Student: The target is a helix-turn-helix XRE-family like protein, or possibly one domain of it: MKTKKIKLIDVAKATNKTHASVSFWLSGGSKPTITDVEIMDKQFGIPPNAWYDITSYVVNNSKRFGNLKILRKAHNGNA

The starting design is a 94-residue minibinder: SIRARALFRAILRESRRLAMELARILPRIHDEIFIENDELSSEEATDLYIRESRRAMKRVFPGLAGRVDGLSNGEIQELARLVIEYGDEVAANQ

Backbone model:
């Protein structure tokens, strides 16, 4: 059973963070602590080295993340 | 962002209690837009979140409204992150 989808509520509960904090992690806006990286590895199968480019990891593992609605990088209106 | 971090420090300097209130409001706004709503794309939800976060920052800290209005959308998103992370840190130290 390697195709279990990742849910924000499960990650938030496991790490004791808000859904918003997890959304910031998966969008690449912030990095989890080393402790949270280990939780993500052990409980959700996200390898620690994925956090160097987490947005690429999420795209490349779409079966696990599905259409997870998370924060996106804000565009500058004039950029 | 230098401006987002400076404004975050100003928020904490003005009132840690109100900063914690904002730290509860911003995740609630996130959940209403991203979790409890299935009508918006991630991009639309992000734009709405930034607008609502800006509004909440100005409501809780009216004396800083001019500085909040001076931040770009990316800077507001960073400020919201800093506030939410502060709330997480305080909760972890209880």
């Amino acid at each position: 059973m390697k195709t279990k989808k990742i849910k924000l509520i499960d990650v938030a509960k496991a790490t004791n963070k808000t859904h918003a904090s997890v959304s910031f992690w998966l969008s690449g806006g912030s990095k989890p602590t080393i402790t949270d990286v280990e939780i993500m590895d052990k409980q959700f199968g996200i390898p620690p080295n994925a956090w160097y480019d987490i947005t690429s990891y999420v795209v490349n593992n779409s079966k696990r993340f599905g259409n997870l609605k998370i924060l996106r990088k804000a565009h500058n209106g004039n950029a | 962002s230098i401006r987002a971090r400076a404004l975050f420090r100003a928020i904490l300097r003005e009132s840690r209690r109100l900063a914690m209130e904002l730290a509860r409001i911003l995740p609630r706004i996130h959940d209403e837009i991203f979790i409890e709503n299935d009508e918006l794309s991630s991009e639309e939800a992000t734009d709405l979140y930034i607008r609502e976060s800006r509004r909440a920052m100005k409501r809780v800290f009216p004396g800083l409204a001019g500085r909040v209005d001076g931040l770009s959308n990316g800077e507001i998103q960073e400020l919201a992150r800093l506030v939410i992370e502060y709330g997480d840190e305080v909760a972890a130290n209880q």

Where do they meet?

Tutor: Every structure and effect here comes from a model that predicts and rates the interface, not from measurement. On binder helix 2, P27, H30 and D31 cover target T18, H19, A20 and S23, while F34 lies against the target loop at K69, I70 and L71. Binder N37 and L40 form backbone hydrogen bonds to K69, and helix 3 follows that loop through R72 to A74. On helix 5, Q77 and R81 meet target F24, and D88 hydrogen-bonds to target S21.

Student: What does changing the binder with P27D/Y49K do?

Tutor: The mutant ranks worse than the start. P27 rests against target T18 and Y49 against target L71, but the mutant cannot be placed reliably. A charged lysine may be a poor partner for leucine, though either change could be responsible.

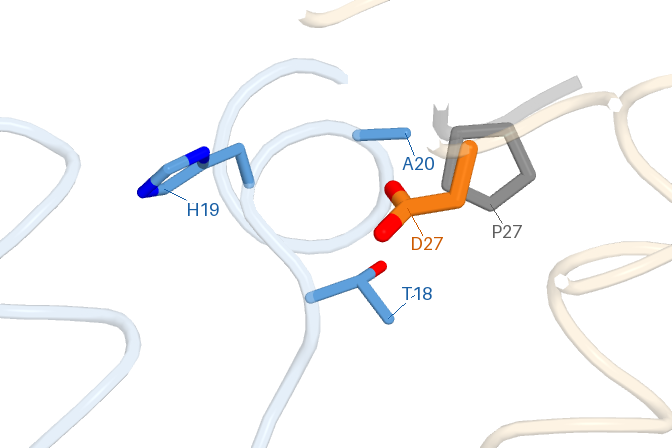
P27D near target T18, H19 and A20, with the old side chain gray, the new one orange and target residues blue. These views use one predicted model apiece and draw its polar contacts as dashes; some don't hold up in repeat predictions, and the text doesn't count them.

Student: And F34I/T46K?

Tutor: It ranks about the same, so the start remains the current lead. The binder shifts: I34 makes a backbone hydrogen bond to target K73, and K46 loses threonine's hold on target R72. Binder H30 leaves target H19, S23 and L71 for F24. The new contacts may offset the lost ones.

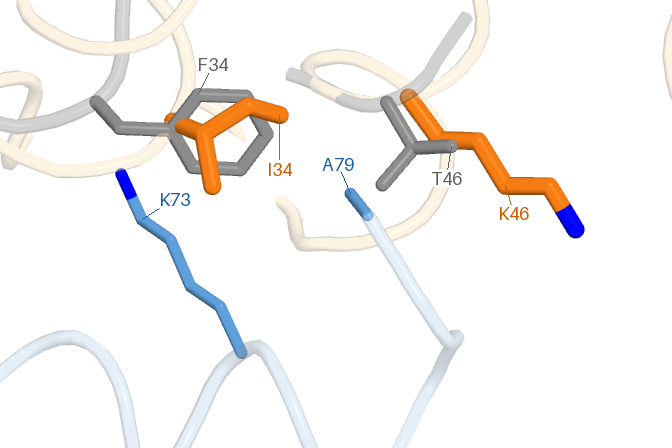
F34I/T46K with target K73 and A79, the old binder laid onto the new pose.

Student: How does S42W/R81V fare?

Tutor: The predicted effect is negative, and no dependable binding arrangement emerges. Tryptophan may crowd the spot where S42 meets target R72, while valine cannot supply R81's side-chain hydrogen bond to the target G29 backbone.

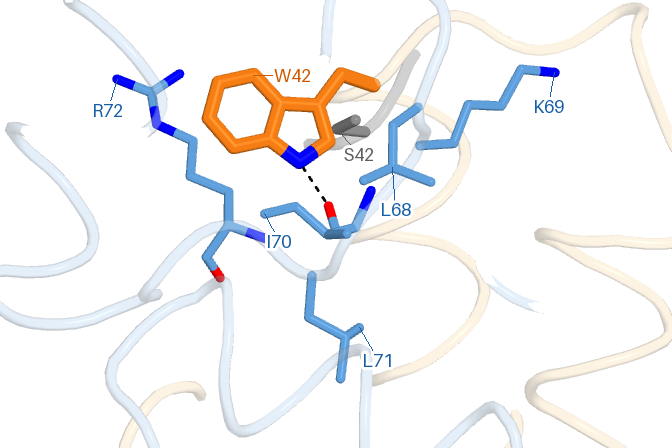
S42W beside target L68 through R72.

Student: What about T46Y/Y49V?

Tutor: This ranks worse. T46 hydrogen-bonds to the backbone of target R72, and Y49 covers target L71. The mutant's placement is uncertain, so it is only an inference that tyrosine is too large for the first job or valine too short for the second.

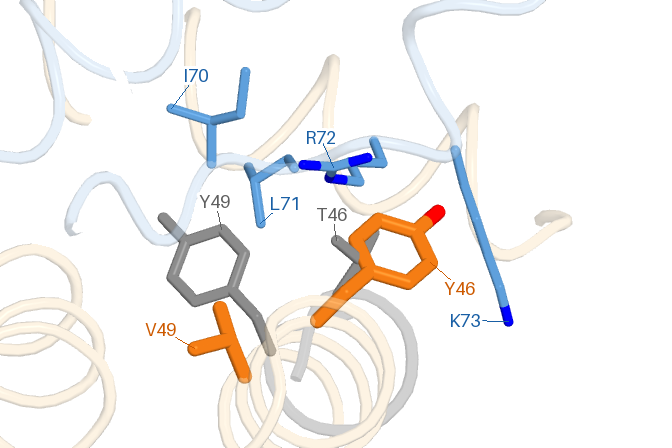
T46Y/Y49V with target I70, L71, R72 and K73.

Student: What happens with P27K/L40Q?

Tutor: It also ranks worse than the start. P27 originally contacts target T18, and L40 bonds to target K69 through the backbone, which glutamine could do too. With no trustworthy complex for the mutant, the contacts leave the cause open.

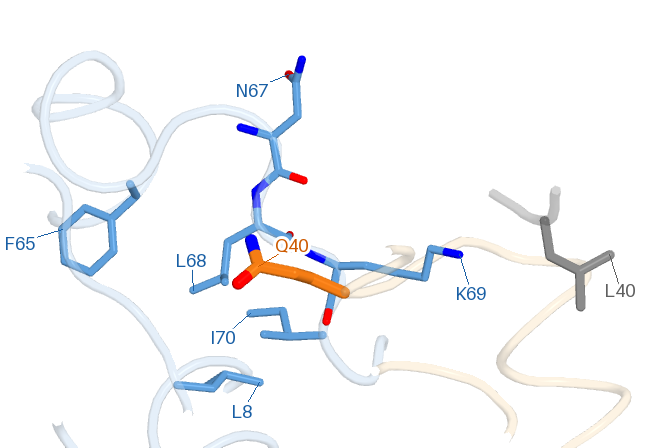
L40Q laid onto the earlier design's pose, near target L8, L68, K69 and I70.

Student: And P27N/Y49W?

Tutor: That ranks better and becomes the current lead. N27 stays against target T18 and adds a hydrogen bond, which proline's side chain cannot make. W49 keeps target L71 and also reaches F24, so its larger ring bridges two hydrophobic residues. Elsewhere, binder E43 gains target H75 and Q77 gains A74, while binder H30 loses its packing against S23. Both changes look useful, but their shares cannot be separated.

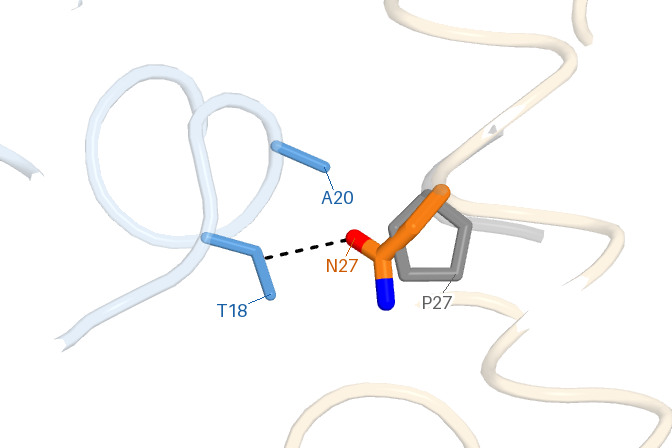
P27N beside target T18 and A20.

Student: On that lead, what does S42A/E43R do?

Tutor: The predicted effect is neutral, and the changes are not kept. A42 still touches target R72 but lacks serine's hydrogen bond to the I70 backbone. R43 adds hydrogen bonds to target H75 and the K73 backbone, so gain and loss may cancel.

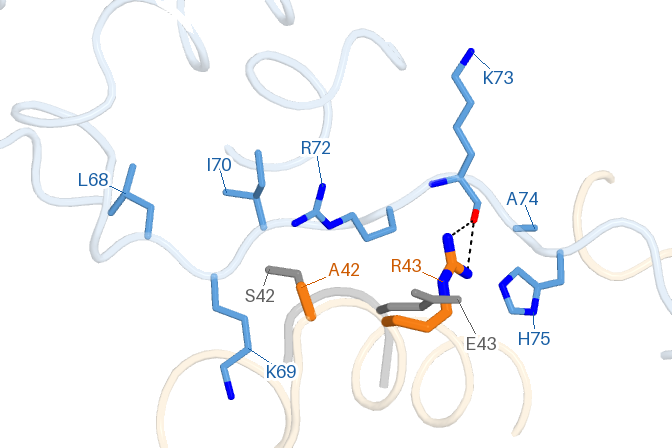
S42A/E43R with target I70, R72, K73 and H75.

Student: How about N27F/S41Q?

Tutor: The mutant ranks far worse, with no convincing placement. Phenylalanine cannot reproduce N27's hydrogen bond to target T18 and may be too bulky there. S41 only grazes target K69, making position 27 the likelier, though unproven, cause.

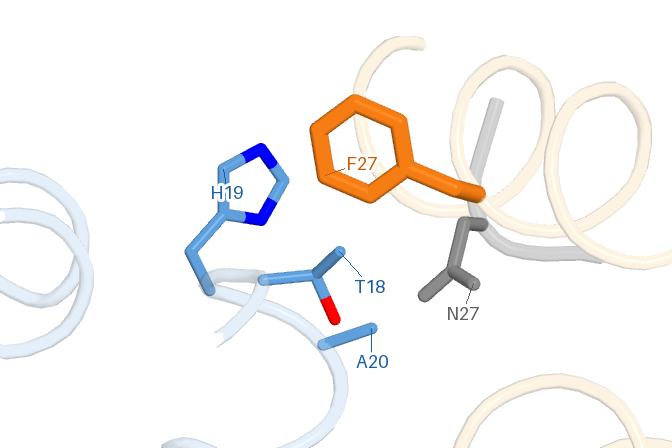
N27F near target T18, H19 and A20.

Student: What comes of S42L/Q77H?

Tutor: A strongly negative predicted effect. S42 hydrogen-bonds to the target backbone at I70, and Q77 does so at R72 and A74 while leaning on F24. The mutant has no reliable pose, perhaps because leucine lacks a hydroxyl and histidine cannot match glutamine's bonding geometry.

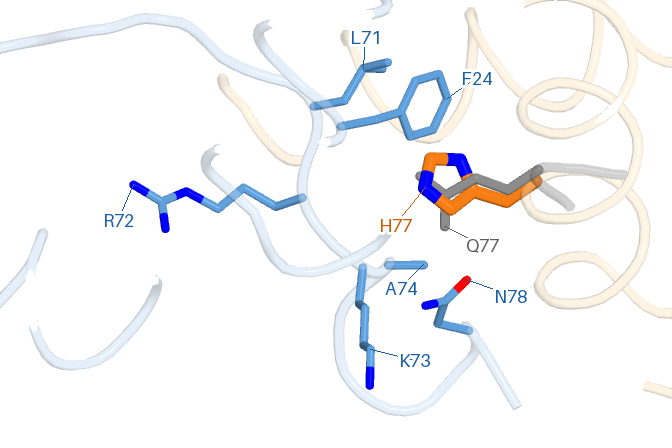
Q77H among target F24, L71, R72 and A74.

Student: And H30Y/E43D?

Tutor: The predicted effect is positive, and both changes join the current lead. Y30 keeps histidine's contacts with target H19, A20 and L71, and extends to touch and hydrogen-bond with S23. The shorter D43 gives up target H75 and only brushes R72, and binder Q77 loses its packing against A74. Tyrosine's reach plausibly explains the gain, but no mutant isolates it.

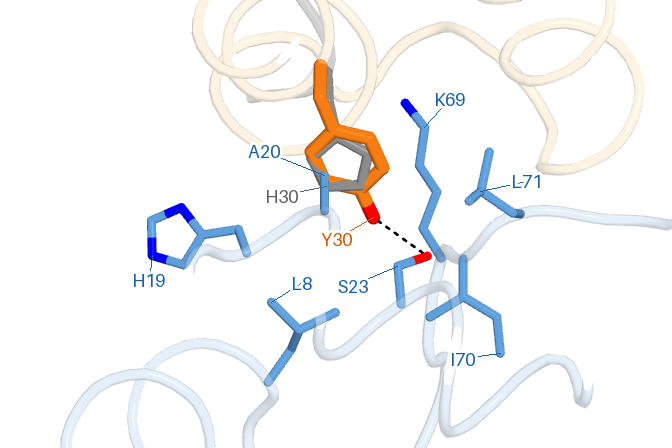
H30Y with target H19, A20, S23 and L71.

Student: Where does A45M/D47G land?

Tutor: It ranks far worse than the new lead. M45 presses against target K69, which alanine hardly reaches, but binder F34 loses K69 and I70, and L40 loses its backbone bond to K69. Methionine may displace those partners. D47 has little target contact, although glycine could loosen helix 3.

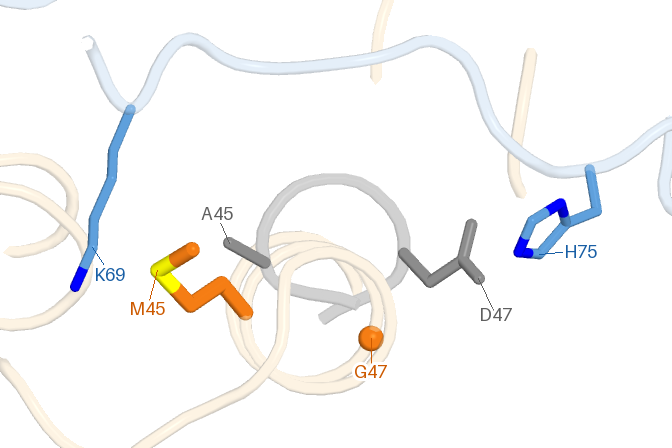
A45M/D47G with target K69 and H75.

Student: What about D43S/R81Q?

Tutor: Here the predicted effect is strongly negative. S43 skims target R72 as aspartate does, and Q81 retains both target F24 and the G29 backbone bond. Binder I50 loses target A74, while I84 and D88 gain contacts. That does not readily explain so large a drop.

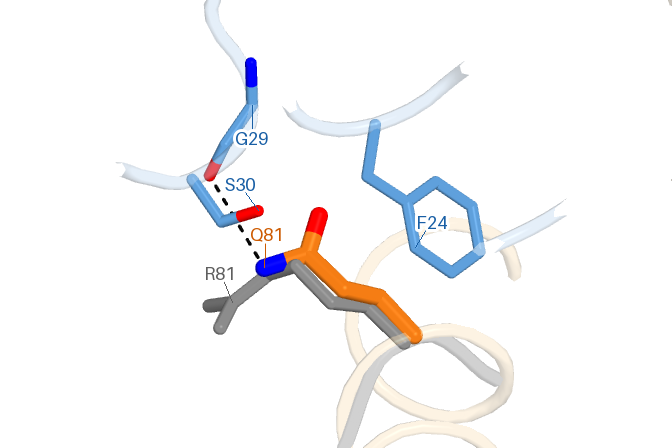
R81Q beside target F24, G29 and S30.

Student: How does Q77W/I84S compare?

Tutor: It ranks worse. W77 preserves target F24 and the R72 backbone bond, and adds G29 and K73. However, S84 gives up isoleucine's light contact with target T18, A20 and S21, and binder I50 loses A74. Reduced hydrophobic cover may outweigh whatever tryptophan adds.

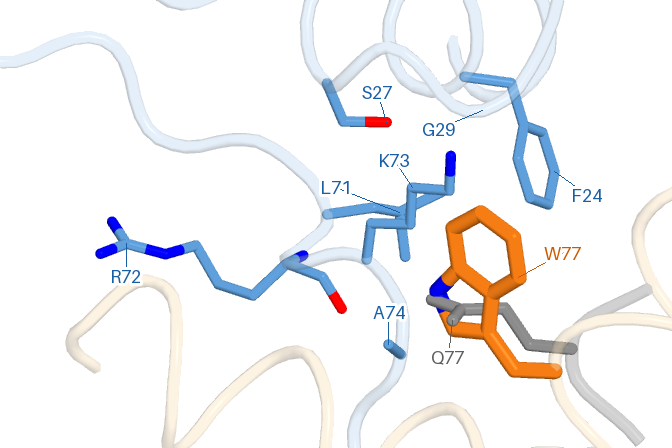
Q77W with target F24, G29, R72 and K73.

Student: And N73Y/R81N?

Tutor: The predicted effect is negative. Binder Y73 makes fuller contact with target H75, but N81, though still against target F24, no longer bonds to G29, probably because it is too short. Packing also disappears between binder T46 and target R72, and between binder I50 and target A74.

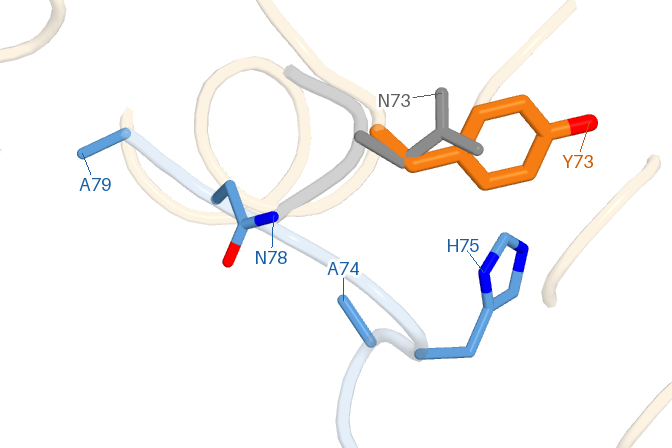
N73Y near target A74, H75, N78 and A79.

Student: What does R81V/D88T give?

Tutor: A mutant that ranks far worse. V81 keeps target F24 without the G29 bond, T88 loses aspartate's bond to target S21, and binder I50 again leaves A74. Helix 5 seems to depend on these polar anchors, though their separate costs are unknown.

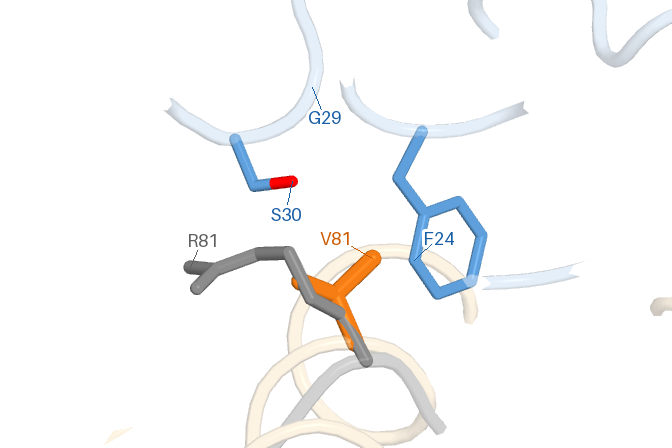
R81V with target F24, G29 and S30.

Student: What is the result for R54Q/S72N?

Tutor: Its predicted effect is strongly negative. Binder position 54 has no stable target contact either way, and position 72 trades a faint touch on target N78 for one on N76. Binder I50 loses target A74 and I84 gains F24, but the size of the drop remains unexplained.

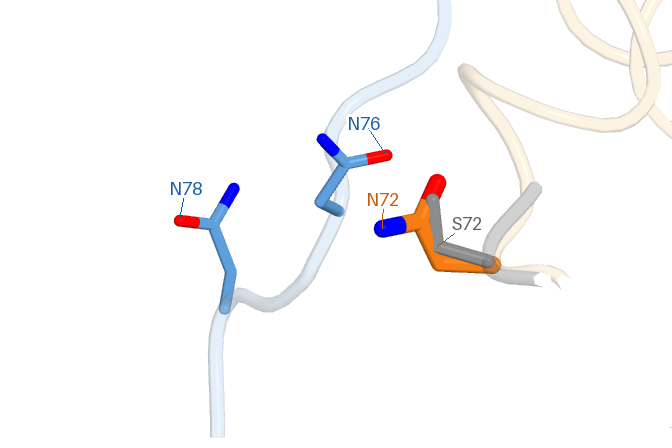
S72N near target N76 and N78.

Student: And Y30L/Q77A?

Tutor: It ranks far worse, and the binder's position becomes uncertain. Leucine lacks the hydroxyl that Y30 offers target S23. Alanine lacks the amide that Q77 offers the target R72 backbone, and probably the reach to F24. Two helices may thus lose support at once.

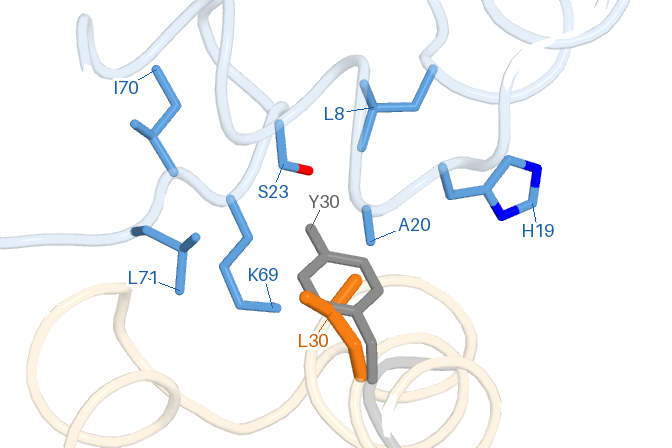
Y30L among target H19, A20, S23 and L71.

Student: How does E39D/V83I do?

Tutor: This one ranks better and becomes the current lead. E39 only grazes target K69, and neither D39 nor either residue at 83 holds a steady target contact. Elsewhere, binder D43 settles against target R72, and binder N73 bonds to the target H75 backbone. The benefit may be indirect, through small adjustments of the binder's loop or helix packing.

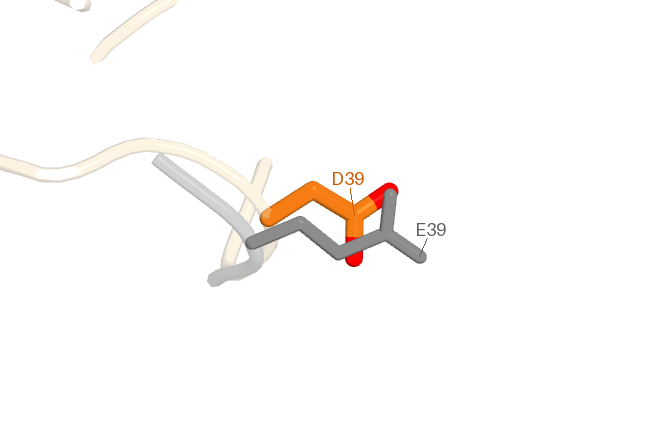
E39D, with no target residue close enough to be drawn.

Student: What about D31H/I35G?

Tutor: The predicted effect is strongly negative, so the lead stands. D31 hydrogen-bonds to target H19 and I35 rests against it, whereas the mutant has no reliable placement. Histidine may be a poorer partner for H19 than a carboxylate, and glycine removes a hydrophobic side chain and may weaken helix 2.

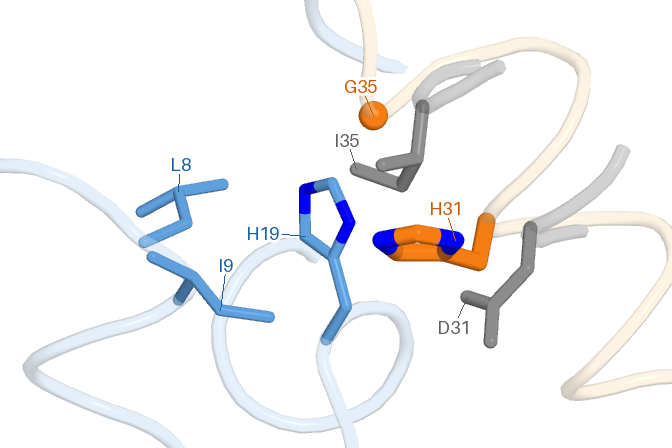
D31H/I35G with target L8, I9 and H19.

Student: Which design is best overall?

Tutor: The one carrying P27N/H30Y/E39D/E43D/Y49W/V83I, which ranks far better than the start and has a confidently predicted interface: SIRARALFRAILRESRRLAMELARILNRIYDEIFIENDDLSSDEATDLWIRESRRAMKRVFPGLAGRVDGLSNGEIQELARLIIEYGDEVAANQ

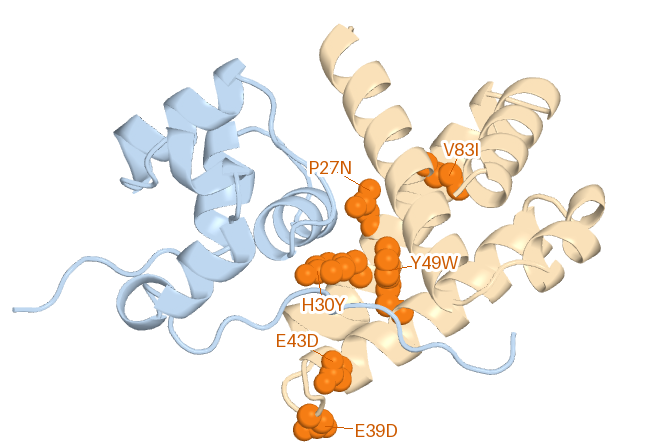
The final complex, with the target pale blue, the binder pale orange and side chains that differ from the start as orange spheres.

Student: So what does this target want from a binder?

Tutor: The predictions favor aromatic side chains around target L71: binder Y30, which also bonds to S23, F34 along K69 and I70, and W49 bridging to F24. Beside them, binder I35 covers target H19 and I50 covers A74, a contact missing from several mutants that rank worse.

They also favor polar side chains of suitable length: binder N27 for target T18, D31 for H19 and D88 for S21. The target's backbone matters too, with binder S42 bonding to I70, T46 and Q77 to R72, N73 to H75 and R81 to G29.

Because the changes come in pairs, single-position rules are tentative. Still, the predictions disfavor mutants with charged or bulky residues at 27, large hydrophobic ones at 42, no aromatic ring at 49, replacements for Q77 or R81, or glycine in the contacting helices. They favor added contacts that leave the main anchors in place.